# Designing a minibinder for a rosid short-chain dehydrogenase/reductase

The target was a short-chain dehydrogenase/reductase from rosids.

Target sequence: MSSFGPNSDELPTQRSLGKMAIVTGGATGIGASIVRMFHKHGAKVCILDLRDDGGQQLCESLGGDNTFYLHCDVSIEDDLRHAVDLTVEKFETLDVMVNNAGLSGPVNRNIRDVEISVLEKVVDVNLKRVFIGMKHAARIMIPQSKGGDHFSW

Starting binder: GLSDLYKLAKDFMKAALKPDVDLTEVQKVALVVALLFGYDKEKKDEYADEVIKALERAFSEELDDEEKKDIKDAIKNSDGFAVAIFFKNDDN

Backbone model:
Amino acid sequence: MSSFGPNSDELPTQRSLGKMAIVTGGATGIGASIVRMFHKHGAKVCILDLRDDGGQQLCESLGGDNTFYLHCDVSIEDDLRHAVDLTVEKFETLDVMVNNAGLSGPVNRNIRDVEISVLEKVVDVNLKRVFIGMKHAARIMIPQSKGGDHFSW
Amino acid sequence: GLSDLYKLAKDFMKAALKPDVDLTEVQKVALVVALLFGYDKEKKDEYADEVIKALERAFSEELDDEEKKDIKDAIKNSDGFAVAIFFKNDDN
């Protein structure tokens, strides 16, 4: 087994080495679970959230070398664009974009009592956040997707 | 039916993603599943399985039982219903 350090070849994480992921809503819940999983597999992870304490604490718990936290309101397109640009500036690539849309609306109510307009608003908001995230991820990923043989058209 | 909703979400994704993005059918299905099953709390196990499959494809690795449990527990305990994963295919 290779030693830890400059020549560390840990077989379970070698296939994920060098991947860069952004996780929106990554400070808690489903997003945090995905952040922990990405980090365990050797990915570099940018956590985008509004919850600064949670996001910063998660980064510290993971050691801080391959994760960082940015405050980002993903409902504001310029905020997300800037966060994506900063991530790429820091890590030179983006390989995975996880759009973990926020929770909203009364999803735990009896369906007979939920007005259709409430459902329509929740769907609209979540789709917009996903599209903005995917738009700016695609802007980076398509030109950068191959450092060699990793991308085909 | 569900196939009709899948087709609608797929067409919506085409309109939102310019032709300069080449999403695989798998990526599109993962997005549709994440968007649709986010509303149905009775199908959280199916939703969790689809999220896990998408993550495994994004990293070309299987997740272990601890990772799967963590994600499933997070989905079970949340009101979340829209996780969309976009990734490069690094095998191409």

All structures and effects described here were computed, and none was confirmed by experiment.

## Round 1: E61F + D79Q

With E61F + D79Q, predicted affinity decreased, so the starting design remained the running best. In a binder loop, Glu61 had hydrogen-bonded to target Ser16 and His41. Phe61 lay against both and reached target Met37, but its ring could not supply those bonds, a plausible cost. Binder Gln79 only grazed the target, and the pose shifted.

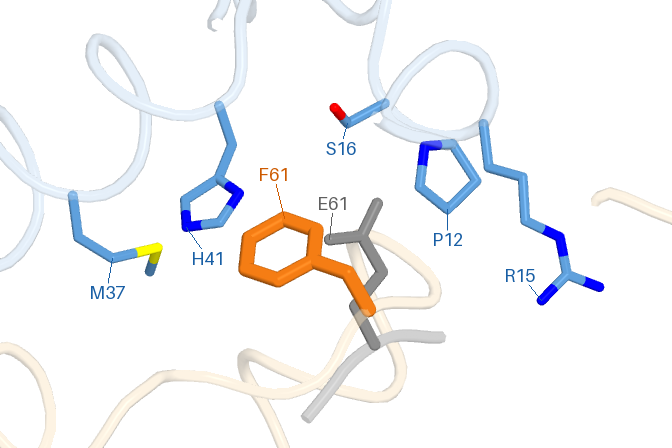
E61F near target Ser16, Met37 and His41, with the old side chain gray, the new one orange and target residues blue. These views use one predicted model apiece and draw its polar contacts as dashes; a bond that most other predictions lack is treated as absent in the text.

## Round 2: F12M + A74L

Predicted binding was far weaker after F12M + A74L, and the pair was dropped. Binder Phe12, in helix 1, had rested on target Leu127 and Phe131, and Ala74, in helix 4, on target Ile30. No reliable pose emerged, so the loss of an aromatic ring and crowding by leucine were both only possibilities.

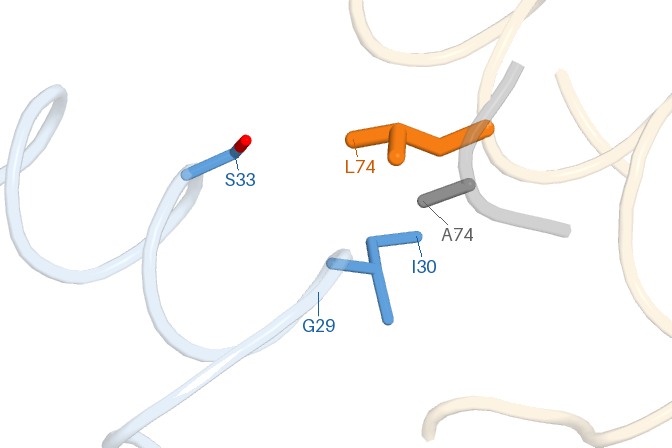
A74L beside target Gly29, Ile30 and Ser33.

## Round 3: I71V + F81Y

I71V + F81Y was expected to reduce affinity sharply and was discarded. Binder Ile71 in helix 4 and Phe81 in the strand had only brushed target Ser33 and Leu103, respectively. The variant could not be placed confidently, and such marginal contacts did not explain the loss.

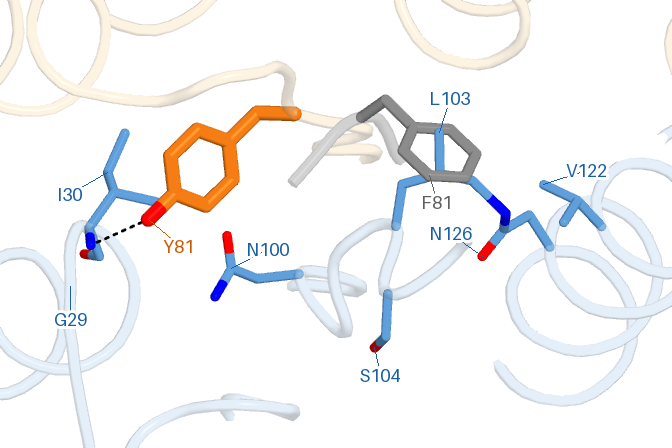
F81Y with target Ile30, Asn100, Leu103 and Asn126.

## Round 4: F59L + F86V

F59L + F86V increased predicted affinity and became the running best. In binder helix 3, Phe59 had touched target Ser16, Lys19, Phe38 and Ala43; Leu59 kept Phe38 and turned to Met37 and His41. On the binder strand, Val86 preserved the backbone hydrogen bonding to target Met97 and the packing on Met134, Ala137 and Met141, giving up Ala138.

The pose shifted, bringing binder Leu35 against target Asn126. Smaller hydrophobic side chains may have seated better, and valine suits a strand, but neither replacement was tested alone.

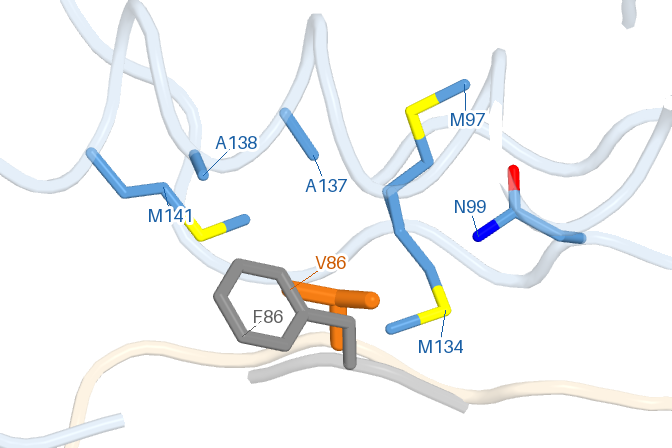
F86V among target Met97, Met134, Ala137 and Met141.

## Round 5: D64E + F87M

Predicted affinity was essentially unchanged by D64E + F87M, which was not kept. The binder's longer Glu64 preserved the loop's salt bridge to target Lys40, suggesting that charge mattered more than length. On the strand, Met87 made only glancing contact with target Val96, where Phe87 had packed.

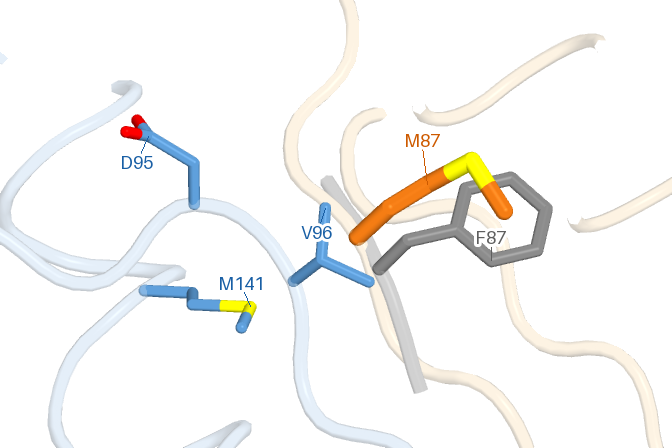
F87M near target Asp95, Val96 and Met141.

## Round 6: E25W + L63V

E25W + L63V left predicted binding about the same, and the running best stood. Binder loop residue Glu25 had lacked a steady partner, whereas Trp25 reached target Gly148 and Asp149 in a shifted pose. Binder Val63 covered target Met37 and His41 as leucine had. The added contact brought no net benefit.

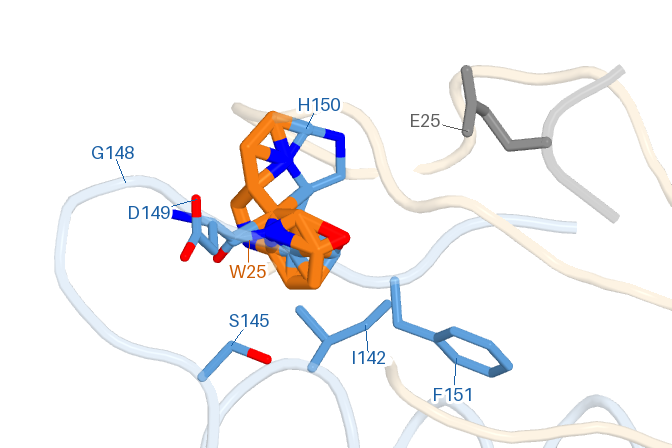
E25W near target Gly148 and Asp149, with the old binder laid onto the new pose.

## Round 7: E61R + K88F

Predicted affinity was lower with E61R + K88F, so neither was retained. Binder Arg61 lost the glutamate's hydrogen bond to target His41. In the binder strand, Lys88 had made a hydrogen bond to target Thr93, plus a salt bridge and backbone pairing with Asp95. Phe88 abandoned these and lay against target Met141, Ile142 and Ser145. The new packing probably failed to repay the lost polar bonds.

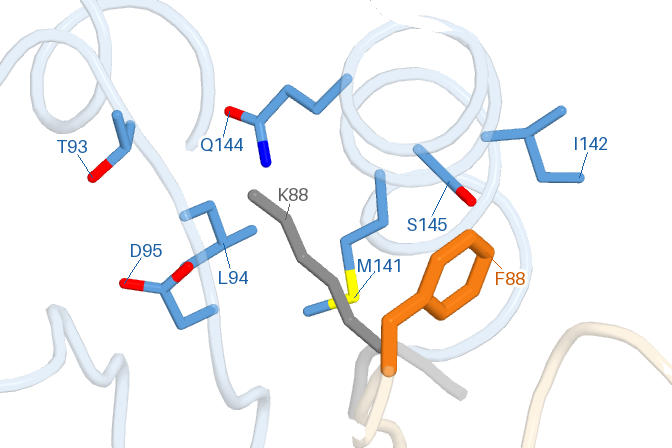
K88F with target Thr93, Asp95, Met141, Ile142 and Ser145.

## Round 8: A58W + D79H

A58W + D79H weakened predicted binding and was set aside. In binder helix 3, Trp58 extended alanine's contact with target Val96 to Lys19 and Phe38, but the pose shifted and binder Leu59 lost Phe38. Binder His79 also gave up the salt bridge that Asp79 made to target Arg109 in the running best. Either the bulk or the missing charge could have been responsible.

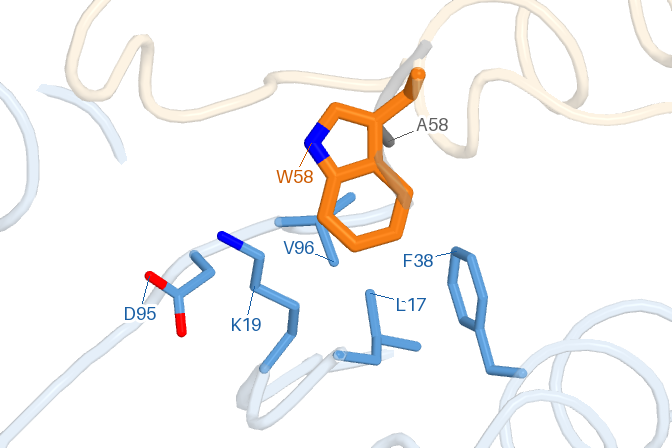
A58W near target Lys19, Phe38 and Val96.

## Round 9: L63A + D91K

Predicted affinity rose with L63A + D91K, and this became the running best. Binder Ala63 kept target Met37 but released His41, while neither Asp91 nor Lys91 held a steady contact. Elsewhere, binder Asp70 gained packing and a backbone hydrogen bond with target Ser33, and binder Val83 met target Asn100. A smaller loop residue may have let helix 4 settle, although the charge reversal could also have contributed.

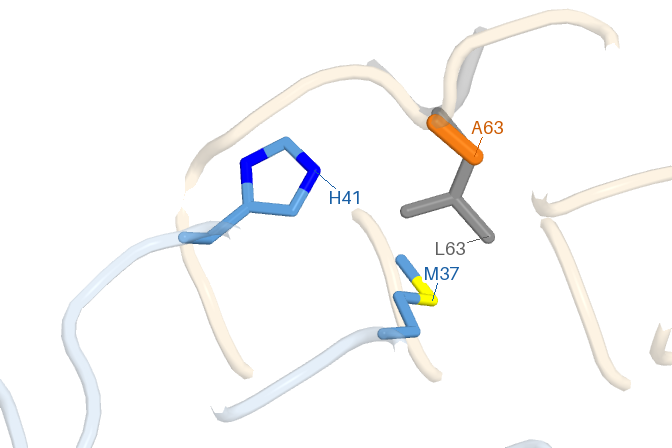
L63A beside target Met37 and His41.

## Round 10: G38L + I85N

G38L + I85N lowered predicted affinity and was not carried forward. Binder Leu38 reached target Pro106 from a previously unengaged loop position. On the strand, Asn85 traded isoleucine's packing on target Val98 for hydrogen bonds to Asn99 and contact with Met134. The pose shifted, and binder Phe81 left target Ile30. A polar side chain may have suited this hydrophobic site poorly, or the loop may have needed glycine's flexibility.

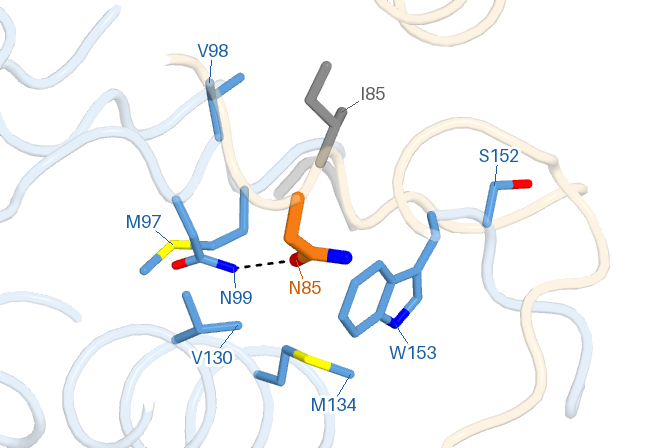
I85N with target Val98, Asn99 and Met134.

## Round 11: F37W + N89S

F37W + N89S made little difference to predicted affinity and was left out. In binder helix 2, Trp37 lost phenylalanine's contact with target Leu119, while Ser89 on the strand merely skimmed target Asp149. The Leu119 contact therefore seemed dispensable.

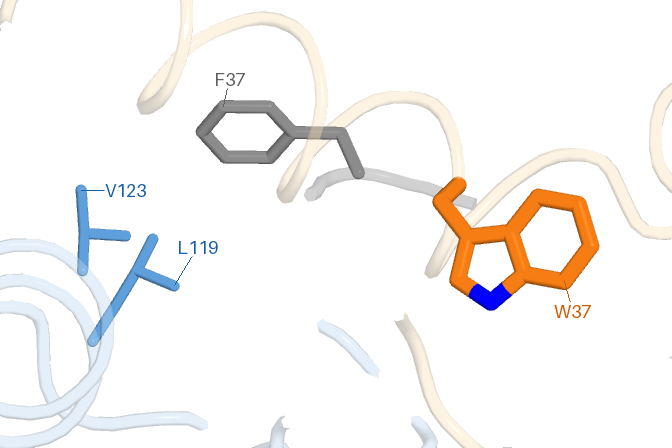
F37W near target Leu119 and Val123.

## Round 12: Q27R + A84I

Predicted binding held steady with Q27R + A84I, leaving the running best in place. Binder position 27 had no lasting contact either way. Binder Ile84 kept alanine's backbone bonds to target Asn99 and its packing on Met134, and added Val130. The site appeared to accept extra bulk without rewarding it.

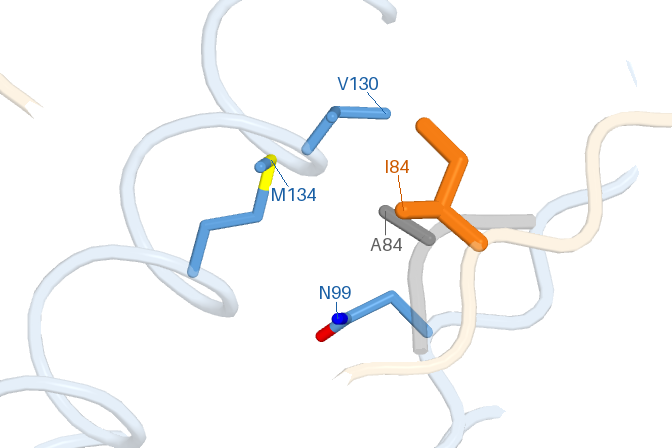
A84I with target Asn99, Val130 and Met134.

## Round 13: E25Y + A74F

After E25Y + A74F, predicted affinity was much lower, and the pair was rejected. Binder Tyr25, like the glutamate, found no steady partner. Binder Phe74 pressed on target Gly29 as well as Ile30, the pose moved, and helix 4 lost Glu66's salt bridge to target Lys40 and Asp70's backbone bond to target Ser33. Together with round 2, this suggested little room at position 74, although neither replacement there was isolated.

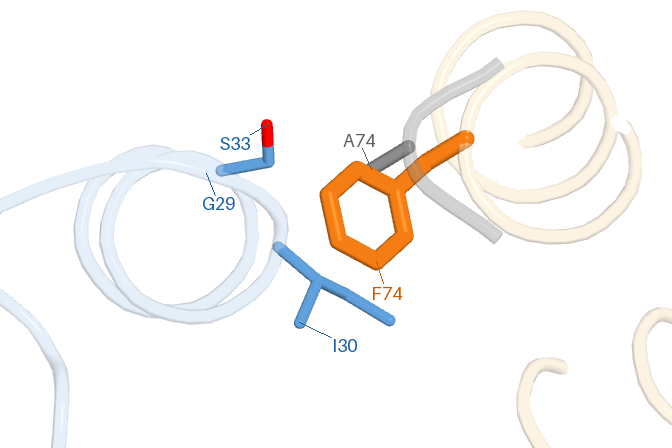
A74F against target Gly29, Ile30 and Ser33.

## Round 14: A16P + A63S

A16P + A63S caused a large decrease in predicted affinity and was not adopted. Binder Ala16 had sat against target Phe131, and binder Ala63 against target Met37; the variant had no dependable pose. Proline may have disrupted helix 1, or serine may have been too polar beside the methionine.

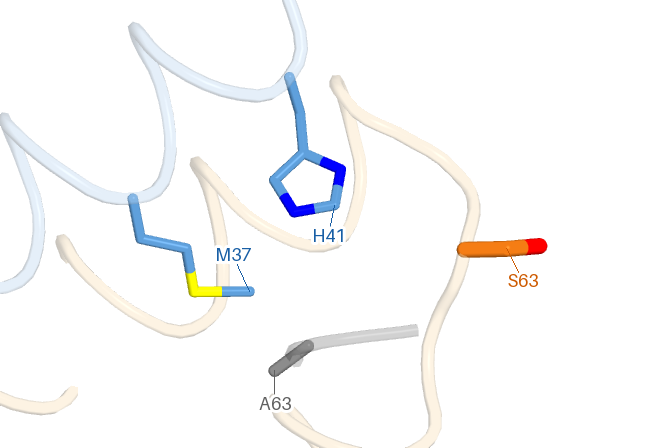
A63S near target Met37 and His41, with the variant laid onto the earlier design's pose.

## Round 15: K28R + S78A

With K28R + S78A, predicted affinity stayed level, and the running best was unchanged. The pose shifted, but binder position 28 in helix 2 still had no stable partner, and loop residue Ala78 brushed target Ile30 as serine had. Both were conservative changes at peripheral sites.

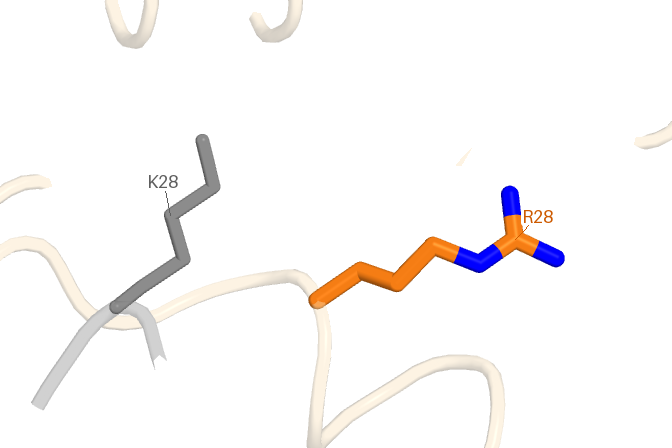
K28R, with the old binder laid onto the new pose and no target residue close enough to draw.

## Round 16: L17I + V21I

L17I + V21I had no appreciable effect on predicted binding and was not kept. Binder Ile17 in helix 1 lost leucine's contact with target Trp153, and Ile21 in a loop lost valine's contact with target Phe151. Binder Leu31 gained target Met134, which may have compensated.

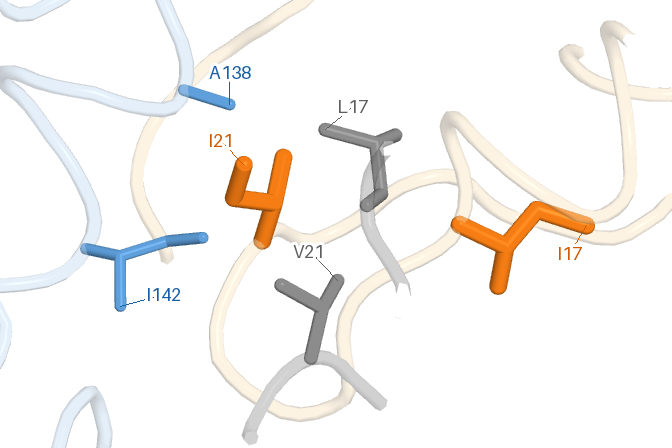
V21I and L17I near target Ala138 and Ile142, with the old binder laid onto the new pose.

## The overall best design

The best design came from round 9 and carried F59L + F86V + L63A + D91K. Its predicted affinity was far higher than that of the start, and its interface was modelled confidently.

Final binder: GLSDLYKLAKDFMKAALKPDVDLTEVQKVALVVALLFGYDKEKKDEYADEVIKALERALSEEADDEEKKDIKDAIKNSDGFAVAIVFKNDKN

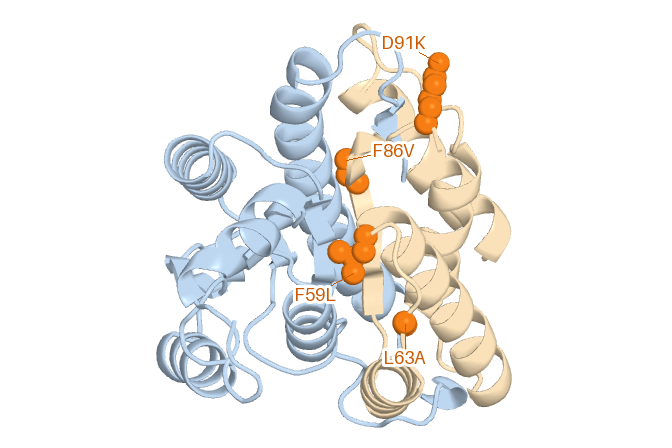
The whole final complex, with the target pale blue, the binder pale orange and side chains that differ from the start as orange spheres.

## What the target wants from a binder

The predictions favored a binder strand, spanning residues 82 to 88, paired by its backbone with the target from Ala101 to Asp95. Its preferred side chains were hydrophobic at 85 against target Val98, compact and hydrophobic at 86 against Met134 and Ala137, and lysine at 88 for Thr93 and Asp95.

Along the target helix from Ile30 to His41, they favored binder Leu55 and Leu59 over Met37 and Phe38, with alanine at 63 and 74. Binder acids at 64, 66 and 70 complemented target Lys40 and Arg36, while Glu61 and Glu67 met His41. Nonpolar residues of binder helix 1 covered target Leu127, Phe131 and Met134.

Since replacements came in pairs, the cautions remained inferences. The predictions disfavored bulk at binder positions 58 and 74, proline in helix 1, and the loss of Glu61, Asp79 or Lys88. They also argued for keeping Phe12, Ile71 and Phe81. Simply adding contact was not enough, and both gains in predicted affinity came with smaller hydrophobic side chains.